User: The target is a PF14213 domain protein from Fusobacterium, and the sequence may be just one domain of it. The binder is a 79-residue minibinder.
Target sequence: MIYEIAKQYTKSPGIRTGKFSGEDFREKVLKNLISQLKEDEVLTINLDGGFGYSSSFLEEAFGGLVREYNYDKRELLQKLEFISNEEKGLPEDIRNYIKQANYKKSYEVL
Starting binder sequence: LGKGLSKEEREEVEEPIRILIERHVDEDDMKELEELARLLARYLKKKFPSLSEEETAKVILEKLLKAKKKKKAEEALNN
Where on the target does the binder sit?

Model: It sits on target loops: one stretch from T10 to I15, then K19 and F20, then G50 to S54, with E86 at the edge. The site mixes greasy surface (I15, F20, F51, Y53) with polar groups (T10, S12, S54) and the positive charges of K11 and K19. In the starting pose, binder helices 1 and 2 do most of the work. P16, L40 and Y43 rest against the target's F51, L36 covers G14 and I15, and L39 lies on Y53 and S54. All of this, structures and binding outcomes alike, is computed; nothing here has been measured.

User: Take R23K+E27D+E35Y first. What is at stake?

Model: On helix 1, R23 hydrogen-bonds to the target's T10 and the backbone of S12, and lies against F20. In the loop, E27 touches I15 and bonds to the backbone of K19. On helix 2, E35 touches S54 and bonds to the backbone of S55. The combination is predicted to bind worse, so the start remains the running best. K23 keeps only F20, D27 has no steady contact, and Y35 keeps only S54. The lost hydrogen bonds may explain the drop, but the three substitutions can't be separated.

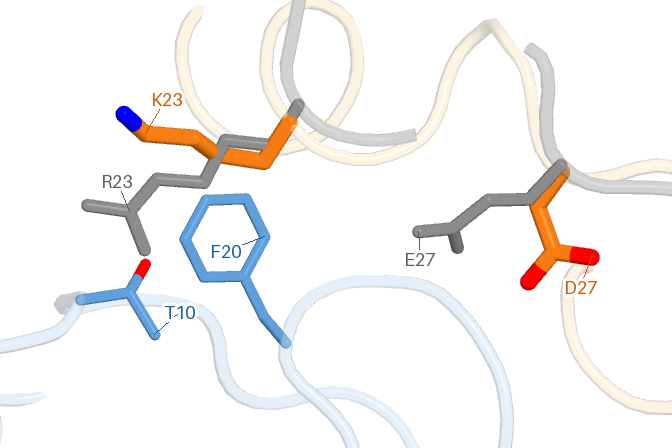
Close-up of R23K and E27D near the target's T10 and F20, with the old binder laid onto the new pose: old side chains gray, new ones orange, target residues blue. In every panel, a dashed line is a polar contact in that particular model; the text goes by what most predictions agree on, which may be fewer bonds.

User: What about E35L alone, which gives up those contacts with S54 and the S55 backbone?

Model: It is predicted to be harmless, about level with the running best, and isn't carried forward. L35 only grazes the target's I15 and S54. Elsewhere, binder H24 gains hydrogen bonds to S12, while R23, E27 and E32 each lose one to the target's backbone. Those gains and losses may roughly cancel.

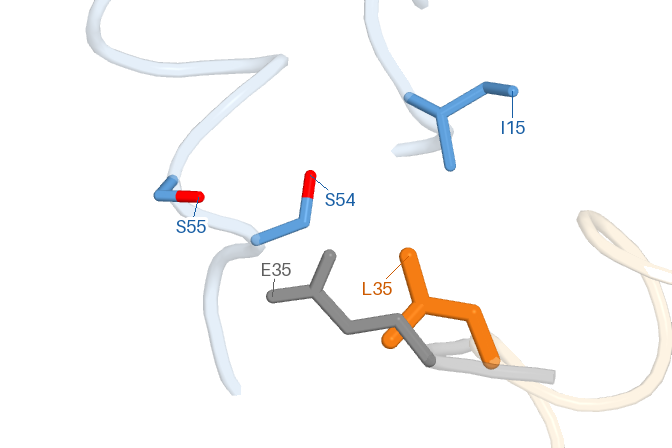
Close-up of E35L with the target's I15, S54 and S55.

User: Next is H24A. What does H24 do in the starting pose?

Model: Little directly: from helix 1 it comes only lightly against the target's G14 and K19. Even so, the substitution is predicted to be harmful, and the running best stays put. A24 makes slight contact with I15, while E27 loses its bond to the K19 backbone and E32 loses its hold on I15 and the R16 backbone. Alanine is small and can't hydrogen-bond through its side chain, but the losses at neighboring residues may matter more.

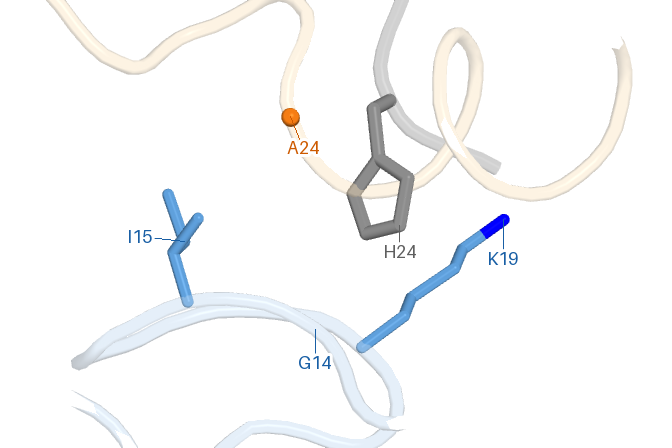
Close-up of H24A with the target's G14, I15 and K19.

User: And E27L, which swaps the loop acid that touches I15 and the K19 backbone for a greasy residue?

Model: This design is predicted to bind better, and it becomes the running best. The contacts don't fully explain why. L27 itself has no steady contact. I19 now meets the target's F51, and H24 hydrogen-bonds to S12 through both its backbone and its side chain, but the same gains came with E35L, which was no better than the start.

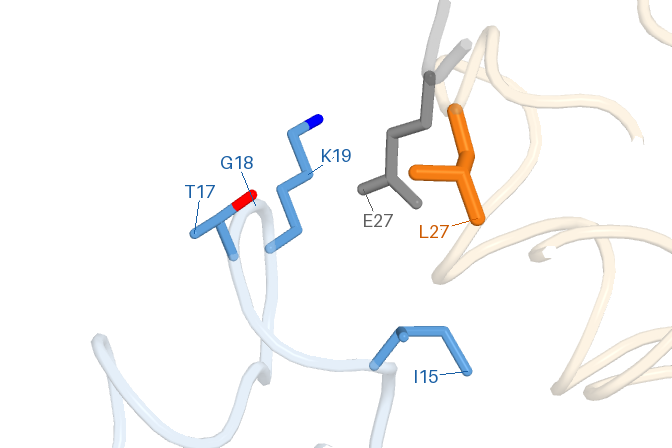
Close-up of E27L with the target's I15, T17, G18 and K19.

User: On top of E27L, try I19L. I19 is the helix 1 residue now resting on F51.

Model: The prediction is neutral: about the same binding, so I19 is kept. L19 rests on the target's F51 just as I19 did. The likely reason is that both side chains are greasy and of similar size.

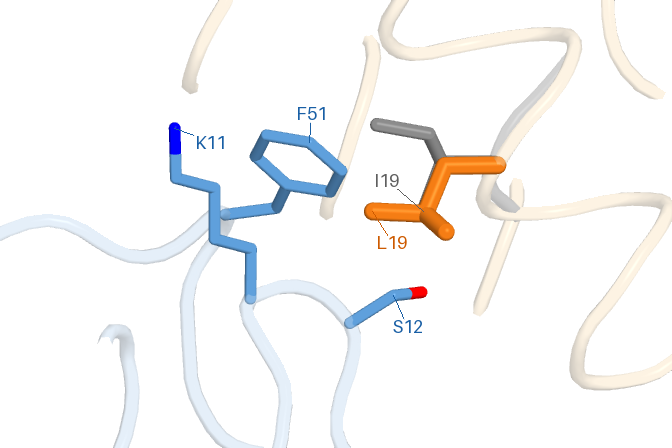
Close-up of I19L with the target's K11, S12 and F51.

User: P16Y is on the same helix. Does an aromatic ring suit that spot?

Model: P16 lies against the target's F51, so a ring could plausibly stack there. The design is nevertheless predicted to bind worse, and P16 stays. Y16 still touches F51, so the contact list doesn't explain the loss; the extra bulk may fit poorly.

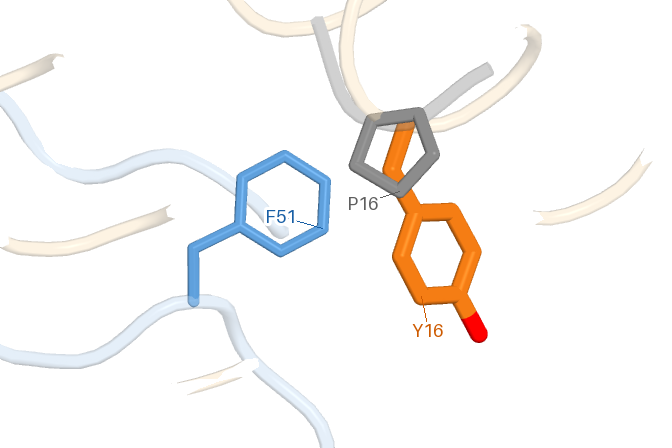
Close-up of P16Y with the target's F51.

User: Now a triple on helix 2: E32Y+L39D+L40F.

Model: In the running best, E32 touches the target's I15, L39 covers Y53 and S54, and L40 rests on F51. Changing all three is predicted to be very harmful, and none is kept. The model no longer settles on a pose it trusts, so the new contacts can't be read. Putting a charged D39 where a greasy leucine lay is one plausible cause, but nothing here isolates it.

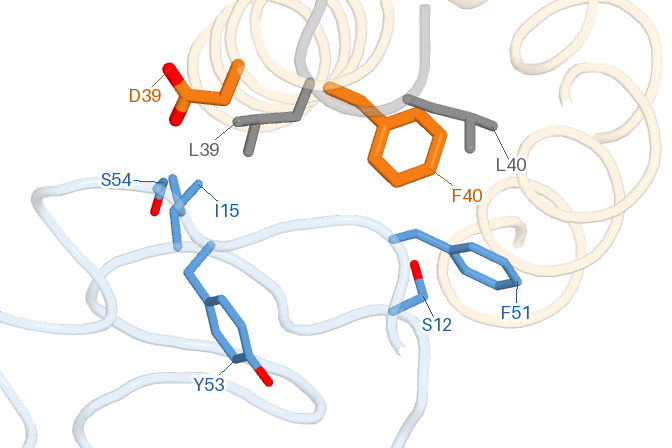
Close-up of L39D and L40F with the target's S12, I15, F51, Y53 and S54.

User: Then E32R by itself, at the position touching I15?

Model: Binding is predicted to be far worse, and E32 remains in the running best. Again the placement is too uncertain to interpret contact by contact. The substitution replaces an acid with a longer, positively charged side chain, which may be what this spot doesn't tolerate.

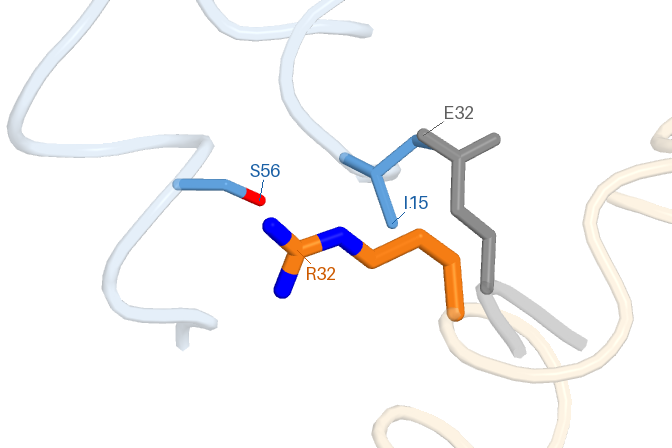
Close-up of E32R with the target's I15 and S56.

User: How about D29P, in the loop between helices 1 and 2?

Model: D29 has no steady contact with the target, and neither does P29. The substitution is still predicted to be harmful, so D29 stays. Contacts don't account for it: L27 now reaches the target's I15, and K46 forms a salt bridge with E87. Proline restricts the backbone, so a strained loop is a possible cause.

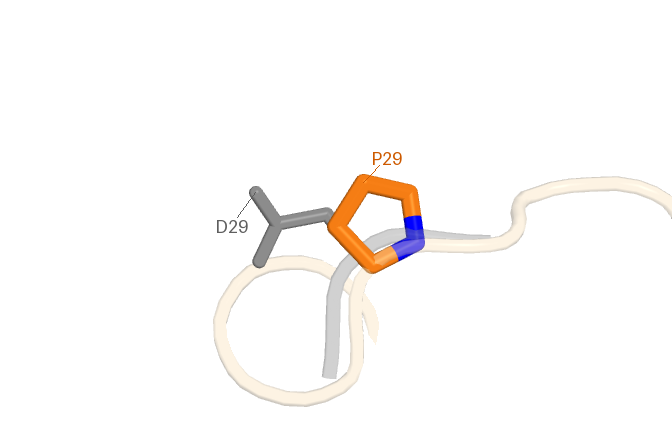
Close-up of D29P, with no target residue near enough to be drawn.

User: Back to position 24 with H24R. H24 now hydrogen-bonds to S12, both backbone and side chain.

Model: H24R is predicted to bind far worse, and the histidine is kept. The model finds no dependable pose for R24. Arginine can also hydrogen-bond, so its greater length and its positive charge, on a site that already holds K11 and K19, are the likelier problems.

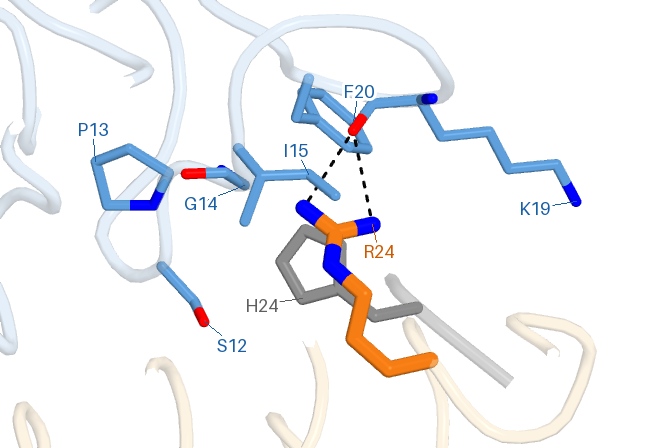
Close-up of H24R with the target's S12, P13, G14, I15, K19 and F20.

User: What if L36, which covers G14 and I15 from helix 2, becomes a lysine: L36K?

Model: The predicted effect is a large loss, and L36 stays. No reliable pose emerges here either. The simplest inference is that a charged side chain is a poor replacement for a greasy one against the target's I15.

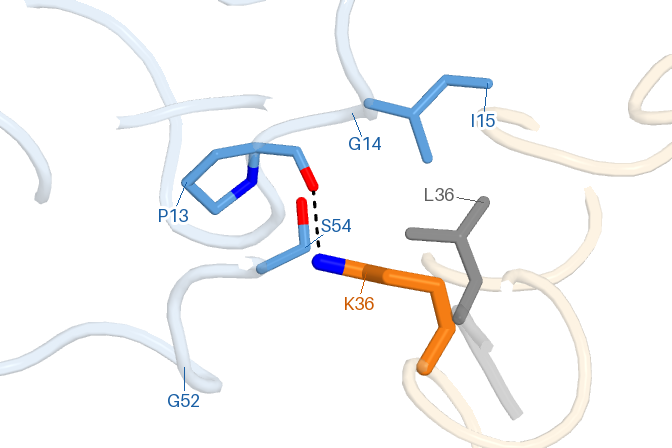
Close-up of L36K with the target's P13, G14, I15, G52 and S54.

User: Next, three on helix 1: P16D+R23E+H24Y.

Model: Beforehand, P16 touches the target's F51, R23 lies on F20, and H24 bonds to S12. Together the substitutions are predicted to be very harmful, and the running best is unchanged. Yet there are new contacts: E23 bonds to T10, and through its own backbone to K19, while Y24 bonds to the backbones of S12 and G14. D16 still touches F51. Against that, D26 loses a salt bridge with K19, and both E35 and L36 lose I15. Those losses may outweigh the new bonds, though no single substitution can be blamed.

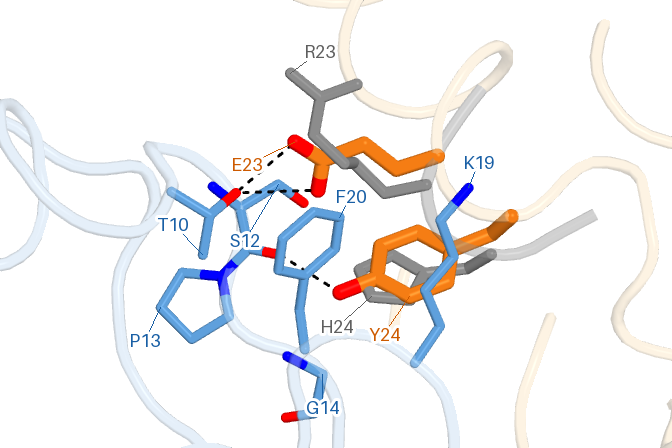
Close-up of R23E and H24Y with the target's T10, S12, P13, G14, K19 and F20.

User: K46Y, further along helix 2?

Model: K46 hovers near the target's acidic E86 and E87, with only slight contact. Replacing it is predicted to make binding worse, so K46 is retained. Y46 has no steady contact, and the loss of a positive charge beside two acids is a reasonable explanation.

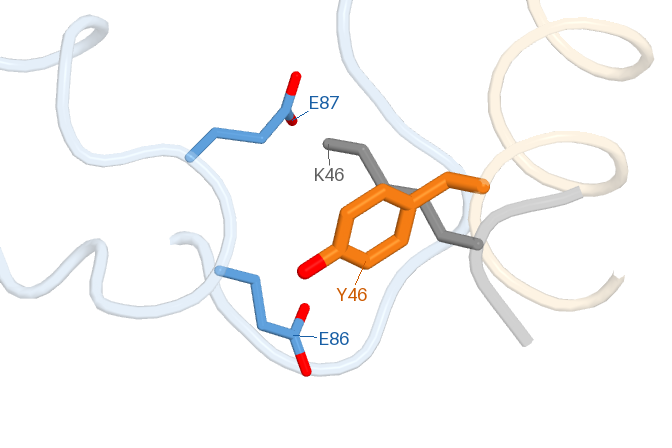
Close-up of K46Y with the target's E86 and E87.

User: Let's isolate position 23 with R23D. In the running best, R23 touches only F20.

Model: This one is predicted to be neutral, and R23 stays for now. D23 keeps F20 and gains a hydrogen bond to the target's T10, but D26 loses its salt bridge with K19. One gain and one loss may balance out.

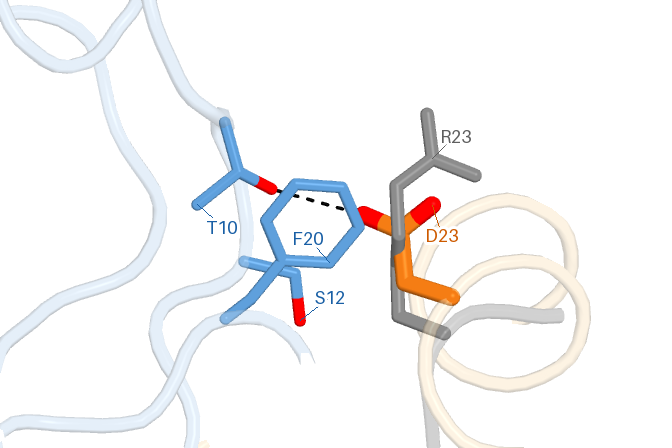
Close-up of R23D with the target's T10, S12 and F20.

User: And R23N, with a similar shape but no charge?

Model: R23N is predicted to be helpful, and it joins E27L in the running best. N23 still lies on the target's F20 and hydrogen-bonds to both T10 and the backbone of S12. A small, neutral, polar side chain seems to suit this polar corner.

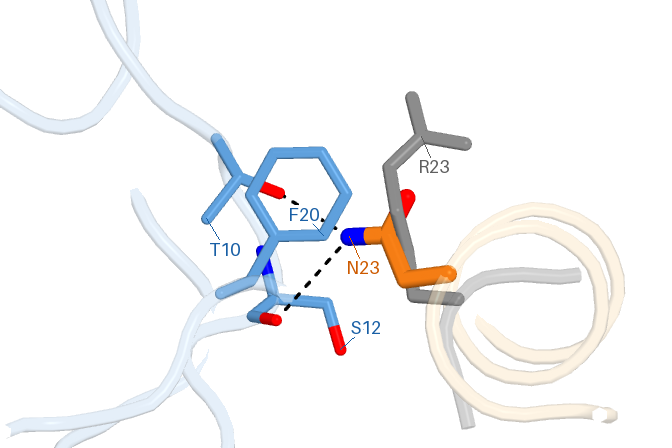
Close-up of R23N with the target's T10, S12 and F20.

User: S52D is in a loop with no steady target contact. Does it matter?

Model: Apparently not: predicted binding is about the same, and S52 is kept. D52 doesn't reach the target either, which fits a position outside the interface.

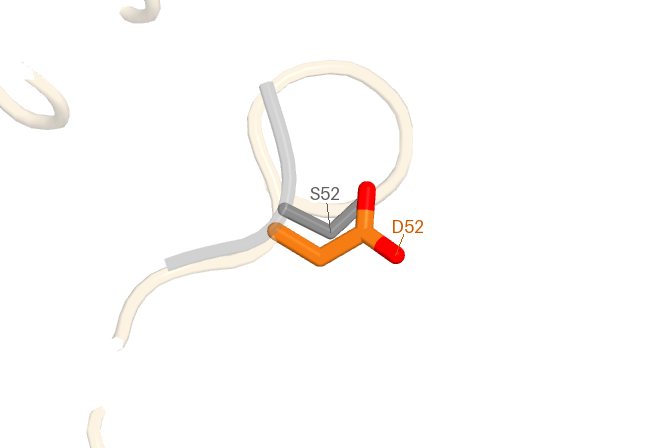
Close-up of S52D, with no target residue near enough to be drawn.

User: Asparagine works at 23, so how about H24N, next door?

Model: H24 still holds S12 by its backbone and side chain. The substitution is predicted to be very harmful, and H24 stays. N24 has no steady contact, and N23 loses its bond to the target's T10. L27 reaches I15 and L39 touches S54, but these gains don't appear to compensate. Asparagine is smaller than histidine and may not reach S12.

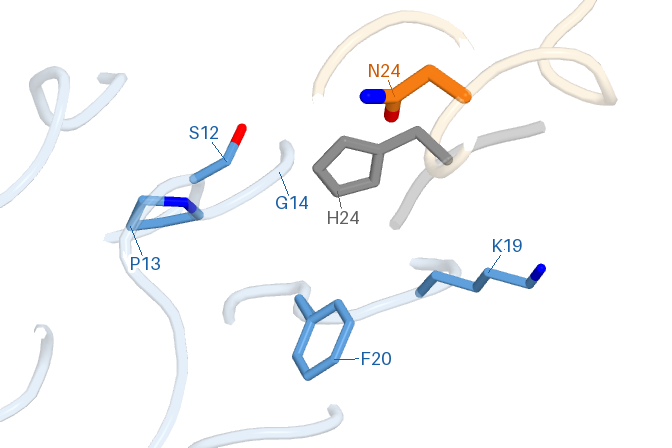
Close-up of H24N with the target's S12, P13, G14, K19 and F20.

User: Now P16S+L33R+K63R. Only P16 touches the target, at F51.

Model: The trio is predicted to bind better, and all three substitutions enter the running best. S16 still meets the target's F51, while R33 and R63 make no steady contact. Elsewhere, I19 now touches K11, H24 lies closer on S12, and L39 touches S54. Those added contacts may help, but which substitution brings them is unknown.

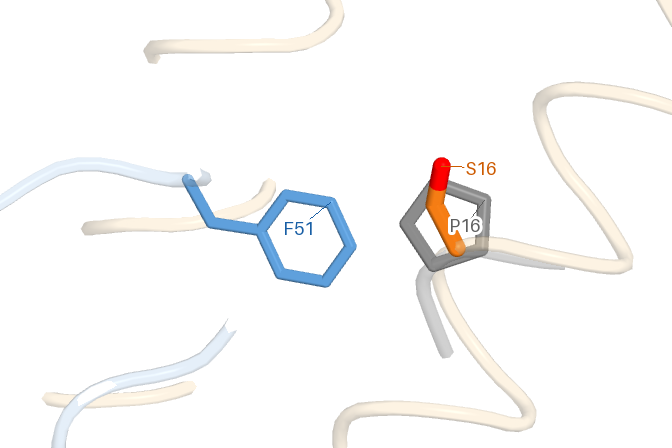
Close-up of P16S with the target's F51.

User: And D26E+L36E+K46Q on top of that?

Model: D26 forms a salt bridge with the target's K19, L36 covers G14 and I15, and K46 sits lightly by E86. The combination is predicted to be harmful, so the running best stands. E26 and Q46 have no steady contact, E36 still lies over G14 and I15, and N23 loses its bond to the S12 backbone. Losing the salt bridge and placing a charge against I15 are both plausible causes, but they can't be separated.

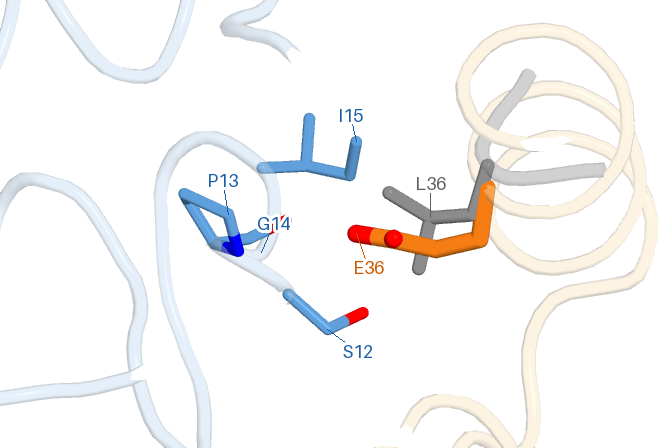
Close-up of L36E with the target's S12, P13, G14 and I15.

User: So which design ends up best overall?

Model: The one carrying E27L, R23N and P16S+L33R+K63R. It is predicted to bind far better than the start, with a confidently modelled interface.
Final binder sequence: LGKGLSKEEREEVEESIRILIENHVDLDDMKEREELARLLARYLKKKFPSLSEEETAKVILERLLKAKKKKKAEEALNN

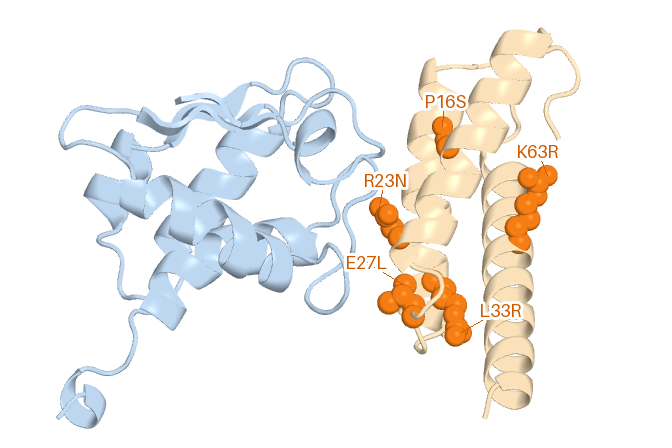
The whole final complex, target pale blue and binder pale orange, with the side chains that differ from the start as orange spheres.

User: What does this target want from a binder, then?

Model: The predictions favor greasy cover on helix 2. L36 should stay greasy over the target's G14 and I15: lysine there is very harmful, and glutamate is part of a harmful combination. L39 on Y53 and S54, and L40 on F51, look important too, but they are tested only together. On helix 1, position 19 needs a greasy side chain against F51, and isoleucine or leucine will do.

The polar corner is more exacting. Position 23 favors asparagine, which reaches T10 and S12; aspartate is merely neutral there. Position 24 favors histidine bonded to S12: alanine, asparagine and arginine are each harmful alone, and tyrosine fails in company.

Charge matters at the rim. Keep K46 near E86 and E87, and keep E32, since arginine there is very harmful. D26 pairs with K19 and is probably worth keeping, though it is tested only in a combination. Binder K71 sits close to K19 with the same charge, a possible weak spot that remains untested.

Avoid proline at 29 and tyrosine at 16. Leucine at 27 is favored over glutamate for reasons the contacts don't settle, and the separate shares of S16, R33 and R63 remain unknown.